A phenylalanine on an exposed strand, flanked by acidic and polar side chains, marked the site addressed here on the ribosome hibernation promoting factor of Betaproteobacteria. The binder was a nanobody. All structures and outcomes were computed by prediction, and none was measured.

Target sequence: MKIIIHGHHLEVTAAIKAHLNDKLELIKKHFHEIIQINVSLLVDKTQEKEHRQTAELSIHILGKDLFSQAHHQDLYLAIDAAVQKLDKQILKLKERTKNHHLPLHPKHKLDNFAGLNL

Starting nanobody: DVQLVESGGGLVQAGGSLRLSCAASGFTISKYYMYWGRQAPGKGREWVSGILSVTGEPYYADSVKGRFTISRDNAKNTLYLQMNNLKPEDTALYYCARLSDGDDDEDYWGQGTQVTVSS

Modelled complex:
Amino acid sequence: MKIIIHGHHLEVTAAIKAHLNDKLELIKKHFHEIIQINVSLLVDKTQEKEHRQTAELSIHILGKDLFSQAHHQDLYLAIDAAVQKLDKQILKLKERTKNHHLPLHPKHKLDNFAGLNL
Amino acid sequence: DVQLVESGGGLVQAGGSLRLSCAASGFTISKYYMYWGRQAPGKGREWVSGILSVTGEPYYADSVKGRFTISRDNAKNTLYLQMNNLKPEDTALYYCARLSDGDDDEDYWGQGTQVTVSS
Repeated sequence: MKIIIHGHHLEVTAAIKAHLNDKLELIKKHFHEIIQINVSLLVDKTQEKEHRQTAELSIHILGKDLFSQAHHQDLYLAIDAAVQKLDKQILKLKERTKNHHLPLHPKHKLDNFAGLNL
Repeated sequence: DVQLVESGGGLVQAGGSLRLSCAASGFTISKYYMYWGRQAPGKGREWVSGILSVTGEPYYADSVKGRFTISRDNAKNTLYLQMNNLKPEDTALYYCARLSDGDDDEDYWGQGTQVTVSS
């Protein structure tokens, strides 16, 4: 699994990288065939304190793009919340693919998984 | 108060174009993942296109790739969807939305704007 991390207005330290790797290993446990996860981290001091830190994740799996985000005053907590949300989306997508006997018409895919828990 | 107000829908012939707008208030759109979805009569909601908050990178459903372009004007706090080469199967209620943060279960979305494509 390849993890691509971009920092915007912050230095991506070894501690941040280690935290991301630990949290994203939990996602790998739920779906082993993940090739790449993109992570964008942002500090925006123009926001209220509780929303100054942003973690935004994206992943391509099973022909779908999945996205999560979280804002927090603590970057590590923003990461945790965004990873947890992405994990929930992967579990929902995995559960739907396990139910392959559901009556699906050839022209009507499971559109509510088109990248997001919309 | 978070509000999303869509506009720009209408009746158009196949092959035509429309530009949808989504005016946002109560938050800054550049700080959130924003997206367009649509719902055809008698069908579930379908994600159409999204734009990453931090990078501004656009993403598209396969069914609209090459025909639709998502963009945002951060100064006007407005999200756009340029729809070209419209087909009857694009007929739907189009809504813009803000992805919920990690703790929240529900996205914010507007009332939608109707797009009807006649053959």

Residues were numbered sequentially along each chain, without an antibody scheme. In the starting model, that phenylalanine, target Phe67, lay against binder Tyr33, Trp47, Leu52, Tyr59 and Leu99. Nearby, the nanobody's CDR2 loop hydrogen-bonded to target Glu56, while CDR1 and CDR3 met target Gln69 and His71.

## Variant 1: two tyrosines

With Tyr32→His and Tyr59→Leu, the binder was predicted to bind far less strongly than the starting design. Binder Tyr32 had rested against target Gln69 and His71, and binder Tyr59 against target Asp65 and Phe67. No reliable pose emerged. The smaller side chains may have covered these surfaces poorly, but neither change was isolated.

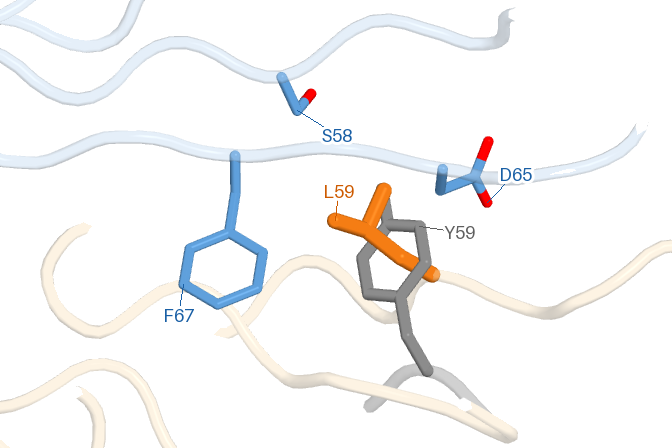
Tyr59→Leu, with the old side chain gray, the new one orange, and target Ser58, Asp65 and Phe67 blue. Dashes in these pictures mark polar contacts in a single prediction; only those that persist from model to model count as bonds in the text.

## Variant 2: a hydroxyl and a charge

Predicted affinity after Tyr33→Phe and Asp101→Ser stood above that of the running best. Binder Phe33 kept the contact with target Phe67 and the backbone hydrogen bond to target Gln69, suggesting that the hydroxyl was dispensable. Binder Ser101 still hydrogen-bonded to target His71, though it left target Ala70 and Lys85. As the pose shifted, binder Lys31 and Ser53 replaced Leu99 in bonding to target Gln69. Both changes were carried forward.

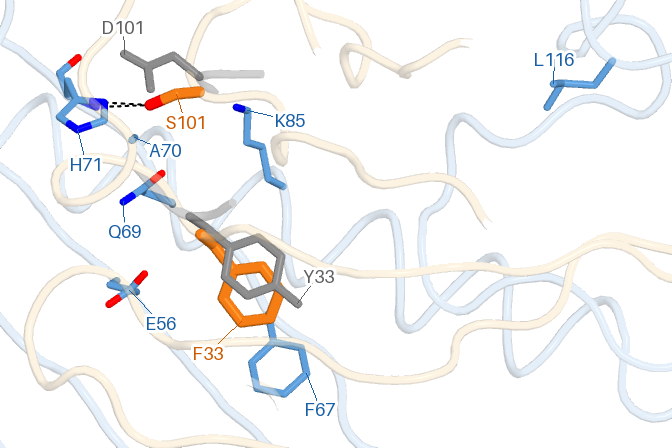
Asp101→Ser and Tyr33→Phe with target Phe67, Gln69, His71 and Lys85.

## Variant 3: all three loops

The Phe33→Asp, Val54→Ile and Ser100→Gly variant's modelled engagement with the target faded sharply. It could not be placed with confidence. A carboxylate would be a poor substitute for the ring beside target Phe67, although the other changes could also have contributed.

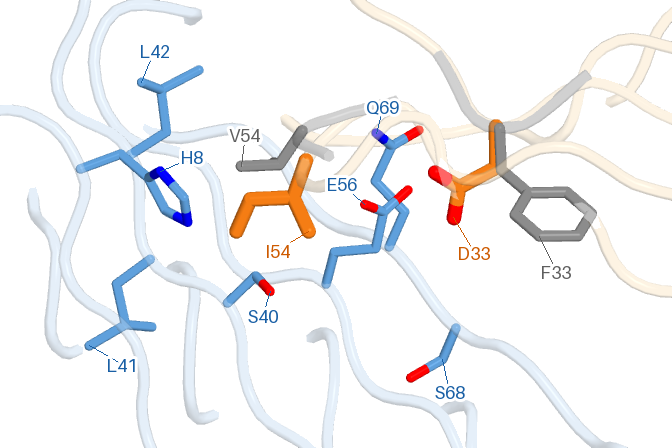
Val54→Ile and Phe33→Asp laid onto the earlier pose, near target His8, Leu42, Glu56 and Gln69.

## Variant 4: positions 33 and 107

Phe33→Thr with Asp107→Phe gave this prediction for affinity: greatly reduced. Binder Asp107 had made no persistent target contact, whereas binder Phe33 had lain against target Phe67. Small, polar threonine may have served that surface badly, but no dependable pose was available to show it.

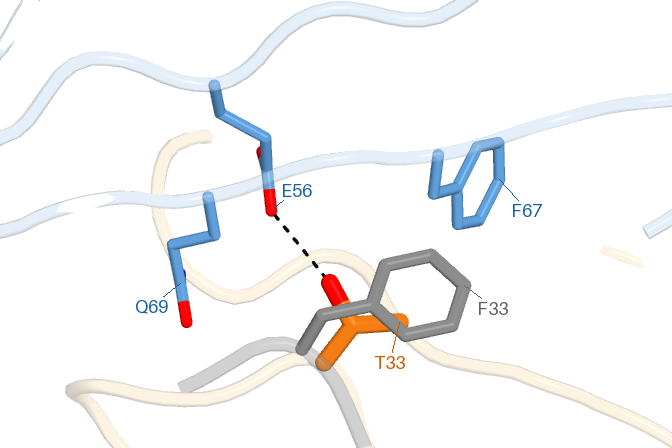
Phe33→Thr with target Glu56, Phe67 and Gln69.

## Variant 5: three new rings

Changed by Leu52→His, Tyr59→Trp and Gly102→Pro, the binder was expected to bind much less strongly. Binder Leu52 and Tyr59 had both touched target Phe67, and binder Gly102 had grazed target Lys85. The pose became uncertain, perhaps through altered packing around the target's ring or a stiffened CDR3.

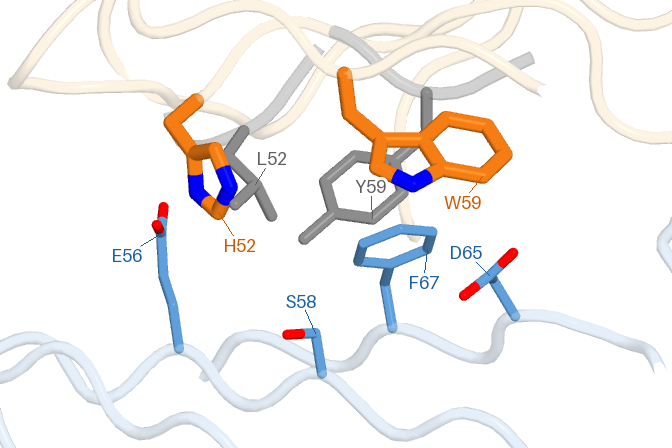
Tyr59→Trp and Leu52→His with target Glu56, Ser58, Asp65 and Phe67.

## Variant 6: an indole in CDR3

Computed affinity after Ser100→Trp stood below that of the running best. A backbone hydrogen bond to target Lys85 gave way to packing against it. Neighbouring binder Ser101 gained contacts with target Gln69 and Lys85 but lost its bond to the backbone of target His71, so the bulky ring may have disturbed the loop's fit.

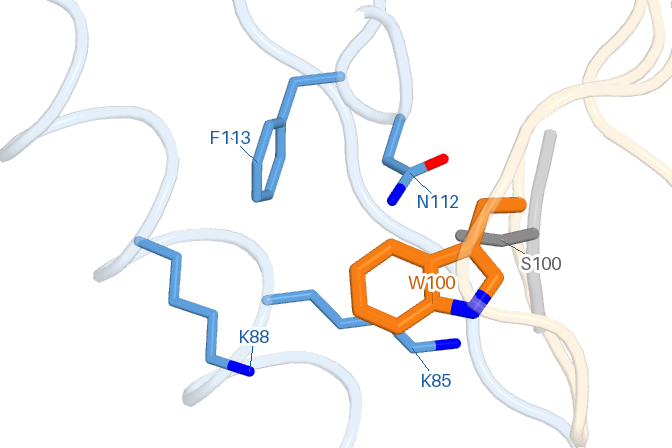
Ser100→Trp with target Lys85, Lys88, Asn112 and Phe113.

## Variant 7: charges in CDR1

With Tyr32→Lys and Phe33→Glu, predicted engagement fell steeply. The old rings had covered target His71 and Phe67, respectively, and the variant found no trustworthy pose. Charged side chains are costly to strip of water and probably suited those contacts poorly.

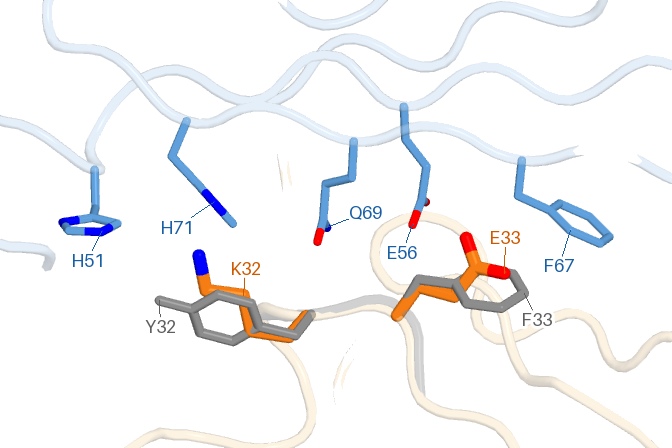
Phe33→Glu and Tyr32→Lys laid onto the earlier pose, near target Glu56, Phe67 and His71.

## Variant 8: positions 52, 59 and 101

After Leu52→Lys, Tyr59→Trp and Ser101→Ile, expected affinity was greatly reduced. In a shifted pose, binder Lys52 hydrogen-bonded to target Ser58 but gave up the leucine's packing against target Glu56 and Phe67. Binder Trp59 kept its predecessor's partners and added a bond to target Asp65, while binder Ile101 touched target His71 without hydrogen-bonding to it. The new contacts apparently did not repay the losses.

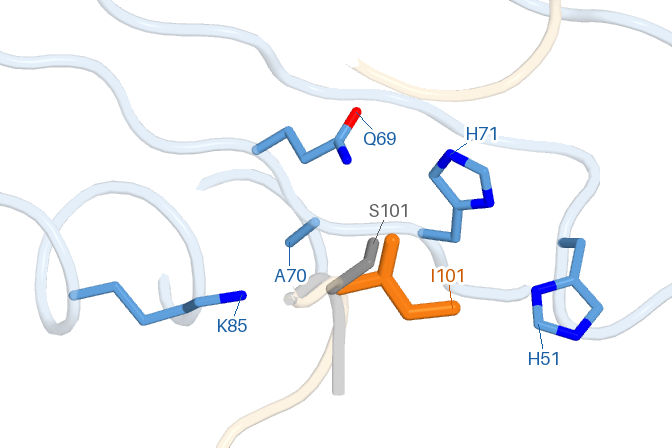
Ser101→Ile with target Gln69, Ala70, His71 and Lys85.

## Variant 9: isoleucine and proline

Carrying Val54→Ile and Ser101→Pro, the binder was predicted to bind less strongly. Binder Ile54 newly reached target Leu41 and Thr54. Binder Pro101 rested on target Ala70 and His71 but, having neither a hydroxyl nor a backbone NH, lost the serine's hydrogen bonds. This comparison alone could not separate the two effects.

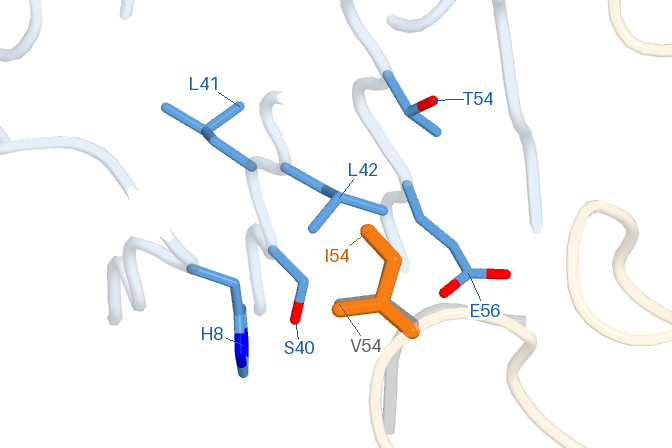
Val54→Ile with target His8, Leu41, Leu42 and Thr54.

## Variant 10: glycine at 101

Modelled affinity after Ser101→Gly stood below that of the running best. Glycine made only a backbone-to-backbone hydrogen bond with target His71, whereas serine had engaged both its backbone and its side chain. This single change suggested that the hydroxyl contributed.

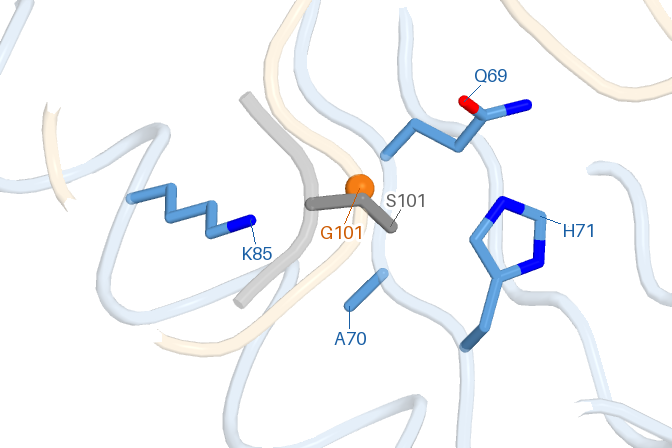
Ser101→Gly with target Gln69, Ala70, His71 and Lys85.

## Variant 11: arginine at 35

The Tyr35→Arg variant's predicted engagement dropped a long way. Binder Tyr35 had held no steady contact with the target, and the variant's placement was uncertain, so contacts did not explain the loss.

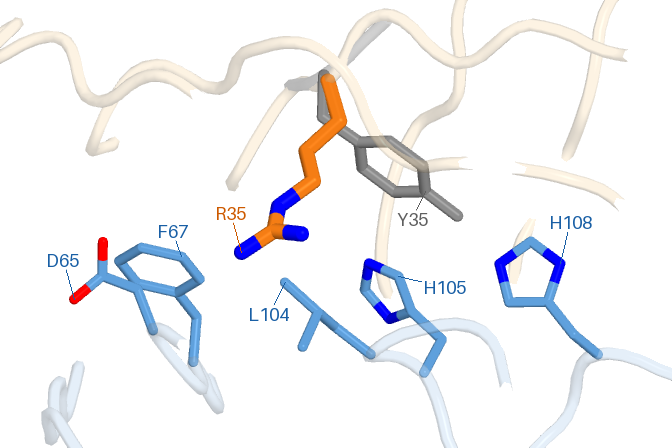
Tyr35→Arg laid onto the earlier pose, near target Asp65, Phe67 and His105.

## Variant 12: shorter aliphatic side chains

Val54→Ala with Leu99→Val gave this computed affinity: much reduced. Binder Val54 had nestled among target His8, Ser40, Leu42 and Glu56, and binder Leu99 against target Phe67 and Ser68. No convincing pose remained. Shortening both side chains plausibly left gaps at one patch or both.

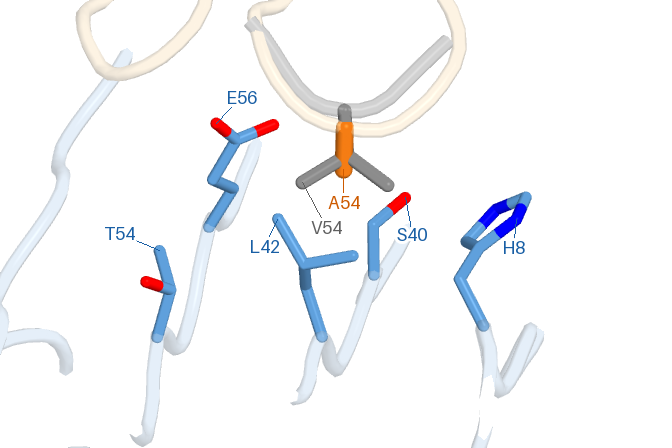
Val54→Ala with target His8, Ser40, Leu42 and Glu56.

## Variant 13: isoleucine at 54

With Val54→Ile alone, the binder was predicted to bind more strongly. Isoleucine retained target His8, Ser40 and Leu42 as partners and traded packing against target Glu56 for Leu41 and Thr54, while its backbone still bonded to that glutamate. The extra carbon probably filled the patch better, which also implicated proline in the loss seen with variant 9. The change was carried forward.

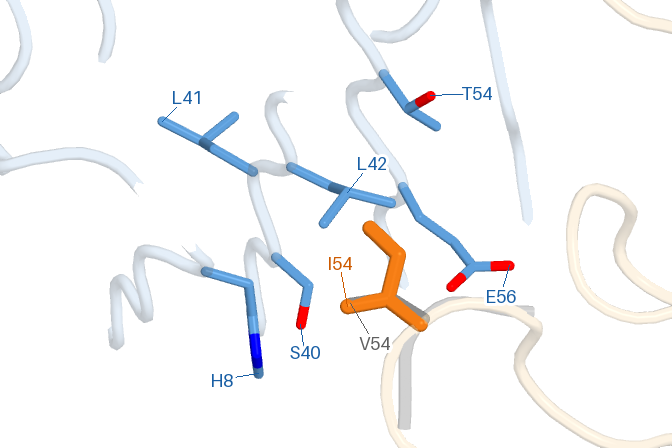
Val54→Ile with target His8, Ser40, Leu41, Leu42, Thr54 and Glu56.

## Variant 14: positions 58, 100 and 105

Predicted affinity after Pro58→Ala, Ser100→Gly and Asp105→Glu stood above that of the running best. Binder position 58 had no lasting target contact before or after. Binder Gly100 bonded to target Lys85 through its backbone, replacing the serine's bond, and binder Glu105 only brushed that lysine. Unchanged binder Asp103 now lay against target Gln84 and Lys85 and formed a salt bridge with target Lys88. Glycine may have let CDR3 settle against this helix, but no change could be credited separately. All three were kept.

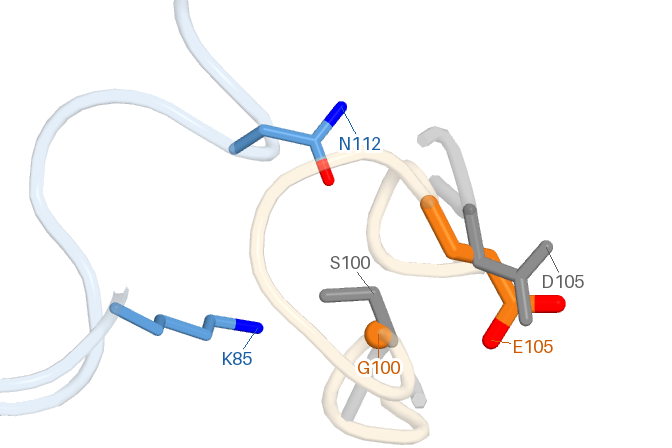
Ser100→Gly and Asp105→Glu with target Lys85 and Asn112.

## Variant 15: arginine and tyrosine

With Tyr59→Arg and Leu99→Tyr, modelled engagement faded severely. Binder Arg59 formed a salt bridge with target Asp65, and binder Tyr99 a hydrogen bond with target Gln89. However, the pose moved, and binder positions 47 and 99 both parted from target Phe67. Added polar bonds seemed a poor exchange for enclosure of that ring.

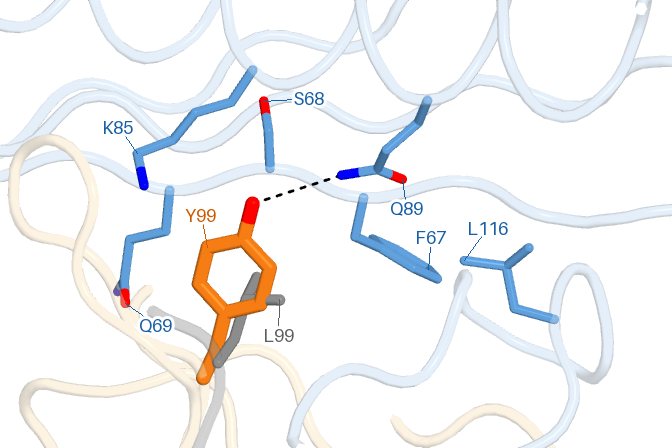
Leu99→Tyr with target Phe67, Ser68, Gln69, Lys85 and Gln89.

## Variant 16: positions 33 and 52

After Phe33→Ile and Leu52→His, predicted affinity was reduced. Both new residues kept their predecessors' contacts, and binder Ile33 added packing against target Glu56 and Gln69, while binder Tyr59 lost touch with target Asp65. These differences explained little, though polar histidine may have suited target Phe67 less well than leucine.

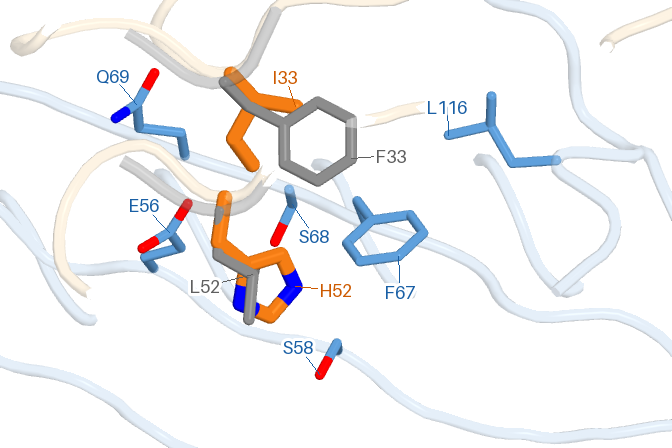
Phe33→Ile and Leu52→His with target Glu56, Phe67 and Gln69.

## Variant 17: an amide at 53

Changed by Ser53→Asn, the binder was expected to bind less strongly. The serine's side chain had hydrogen-bonded to target Glu56 and Gln69; asparagine kept only the backbone bond to the glutamate. Target Gln69 also exchanged binder Lys31 for Leu99 as a partner. The longer amide probably could not reproduce the hydroxyl's geometry.

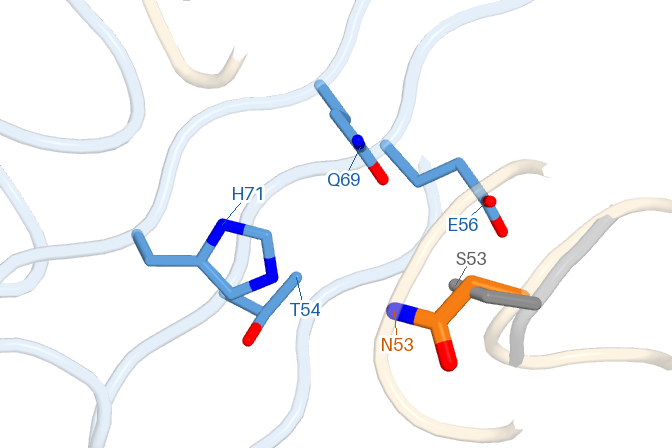
Ser53→Asn with target Thr54, Glu56, Gln69 and His71.

## Variant 18: valine and histidine

Computed affinity after Phe33→Val and Glu105→His stood about level with that of the running best, which was retained. Binder Val33 left target Phe67 for Glu56 and Gln69 and preserved its backbone bond, while binder His105 still only grazed target Lys85. Binder Trp47 moved from target Phe67 to Phe113. A ring at binder position 33 thus appeared dispensable in this setting.

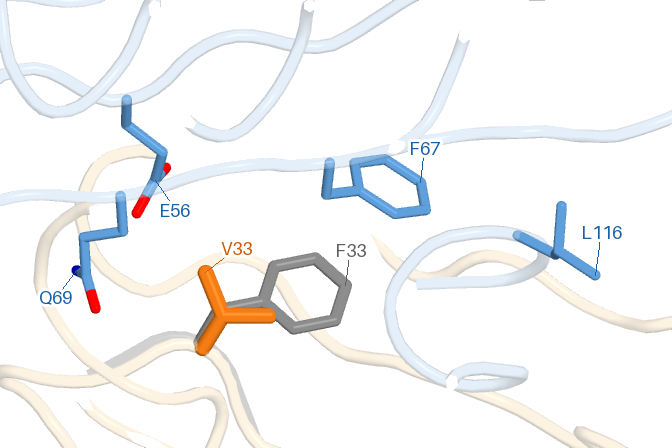
Phe33→Val with target Glu56, Phe67, Gln69 and Leu116.

## Variant 19: leucine at 35

The Tyr35→Leu variant's predicted engagement weakened greatly. Leucine gained a contact with target Phe113, but binder Phe33 lost its backbone bond to target Gln69, and binder Asp103 its packing against target Gln84 and Lys85. Since arginine had also been costly here, the tyrosine may have supported the binding loops indirectly.

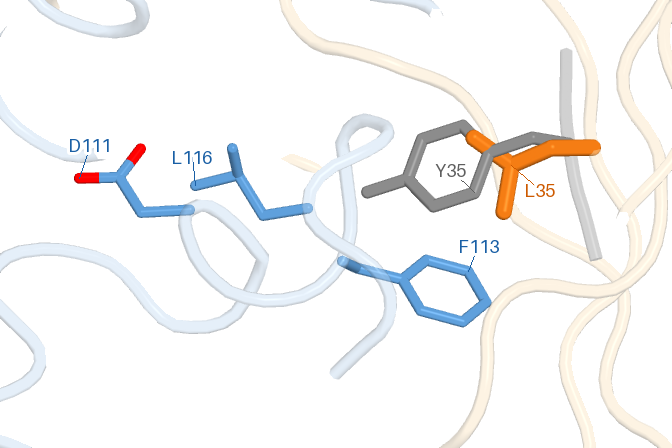
Tyr35→Leu with target Asp111, Phe113 and Leu116.

## The resulting design

Variant 14 was the overall best and was predicted to bind far more strongly than the start. It carried Tyr33→Phe, Val54→Ile, Pro58→Ala, Ser100→Gly, Asp101→Ser and Asp105→Glu.

Final nanobody: DVQLVESGGGLVQAGGSLRLSCAASGFTISKYFMYWGRQAPGKGREWVSGILSITGEAYYADSVKGRFTISRDNAKNTLYLQMNNLKPEDTALYYCARLGSGDDEEDYWGQGTQVTVSS

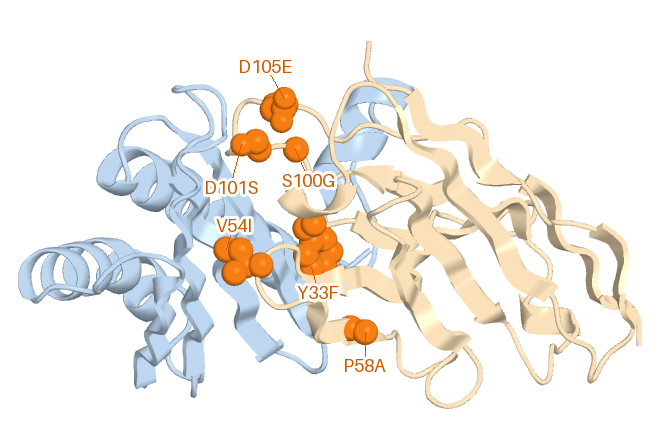
The final complex, with the target pale blue, the binder pale orange and the side chains that differ from the start as orange spheres.

The predictions favored a largely nonpolar collar around target Phe67, made of binder Phe33, Trp47, Leu52, Tyr59 and Leu99, although valine was tolerated at 33 in one pairing. They preferred isoleucine at binder position 54, against target His8, Ser40 and Leu42. Small hydroxyl groups suited the polar contacts, with binder Ser53 bridging target Glu56 and Gln69 and binder Ser101 holding target His71. The favored CDR3 also had glycine at 100, with its Asp103 and Asp107 paired to target Lys88 and Lys85, respectively.

Single changes argued against replacing binder Tyr35, putting asparagine at 53 or tryptophan at 100, and removing the hydroxyl at 101. Less certainly, because the changes came in combination, the predictions disfavored acidic or small polar residues at binder position 33, polar or charged ones at 52, shorter side chains at 54 and 99, and new polar bonds gained at the expense of packing around target Phe67.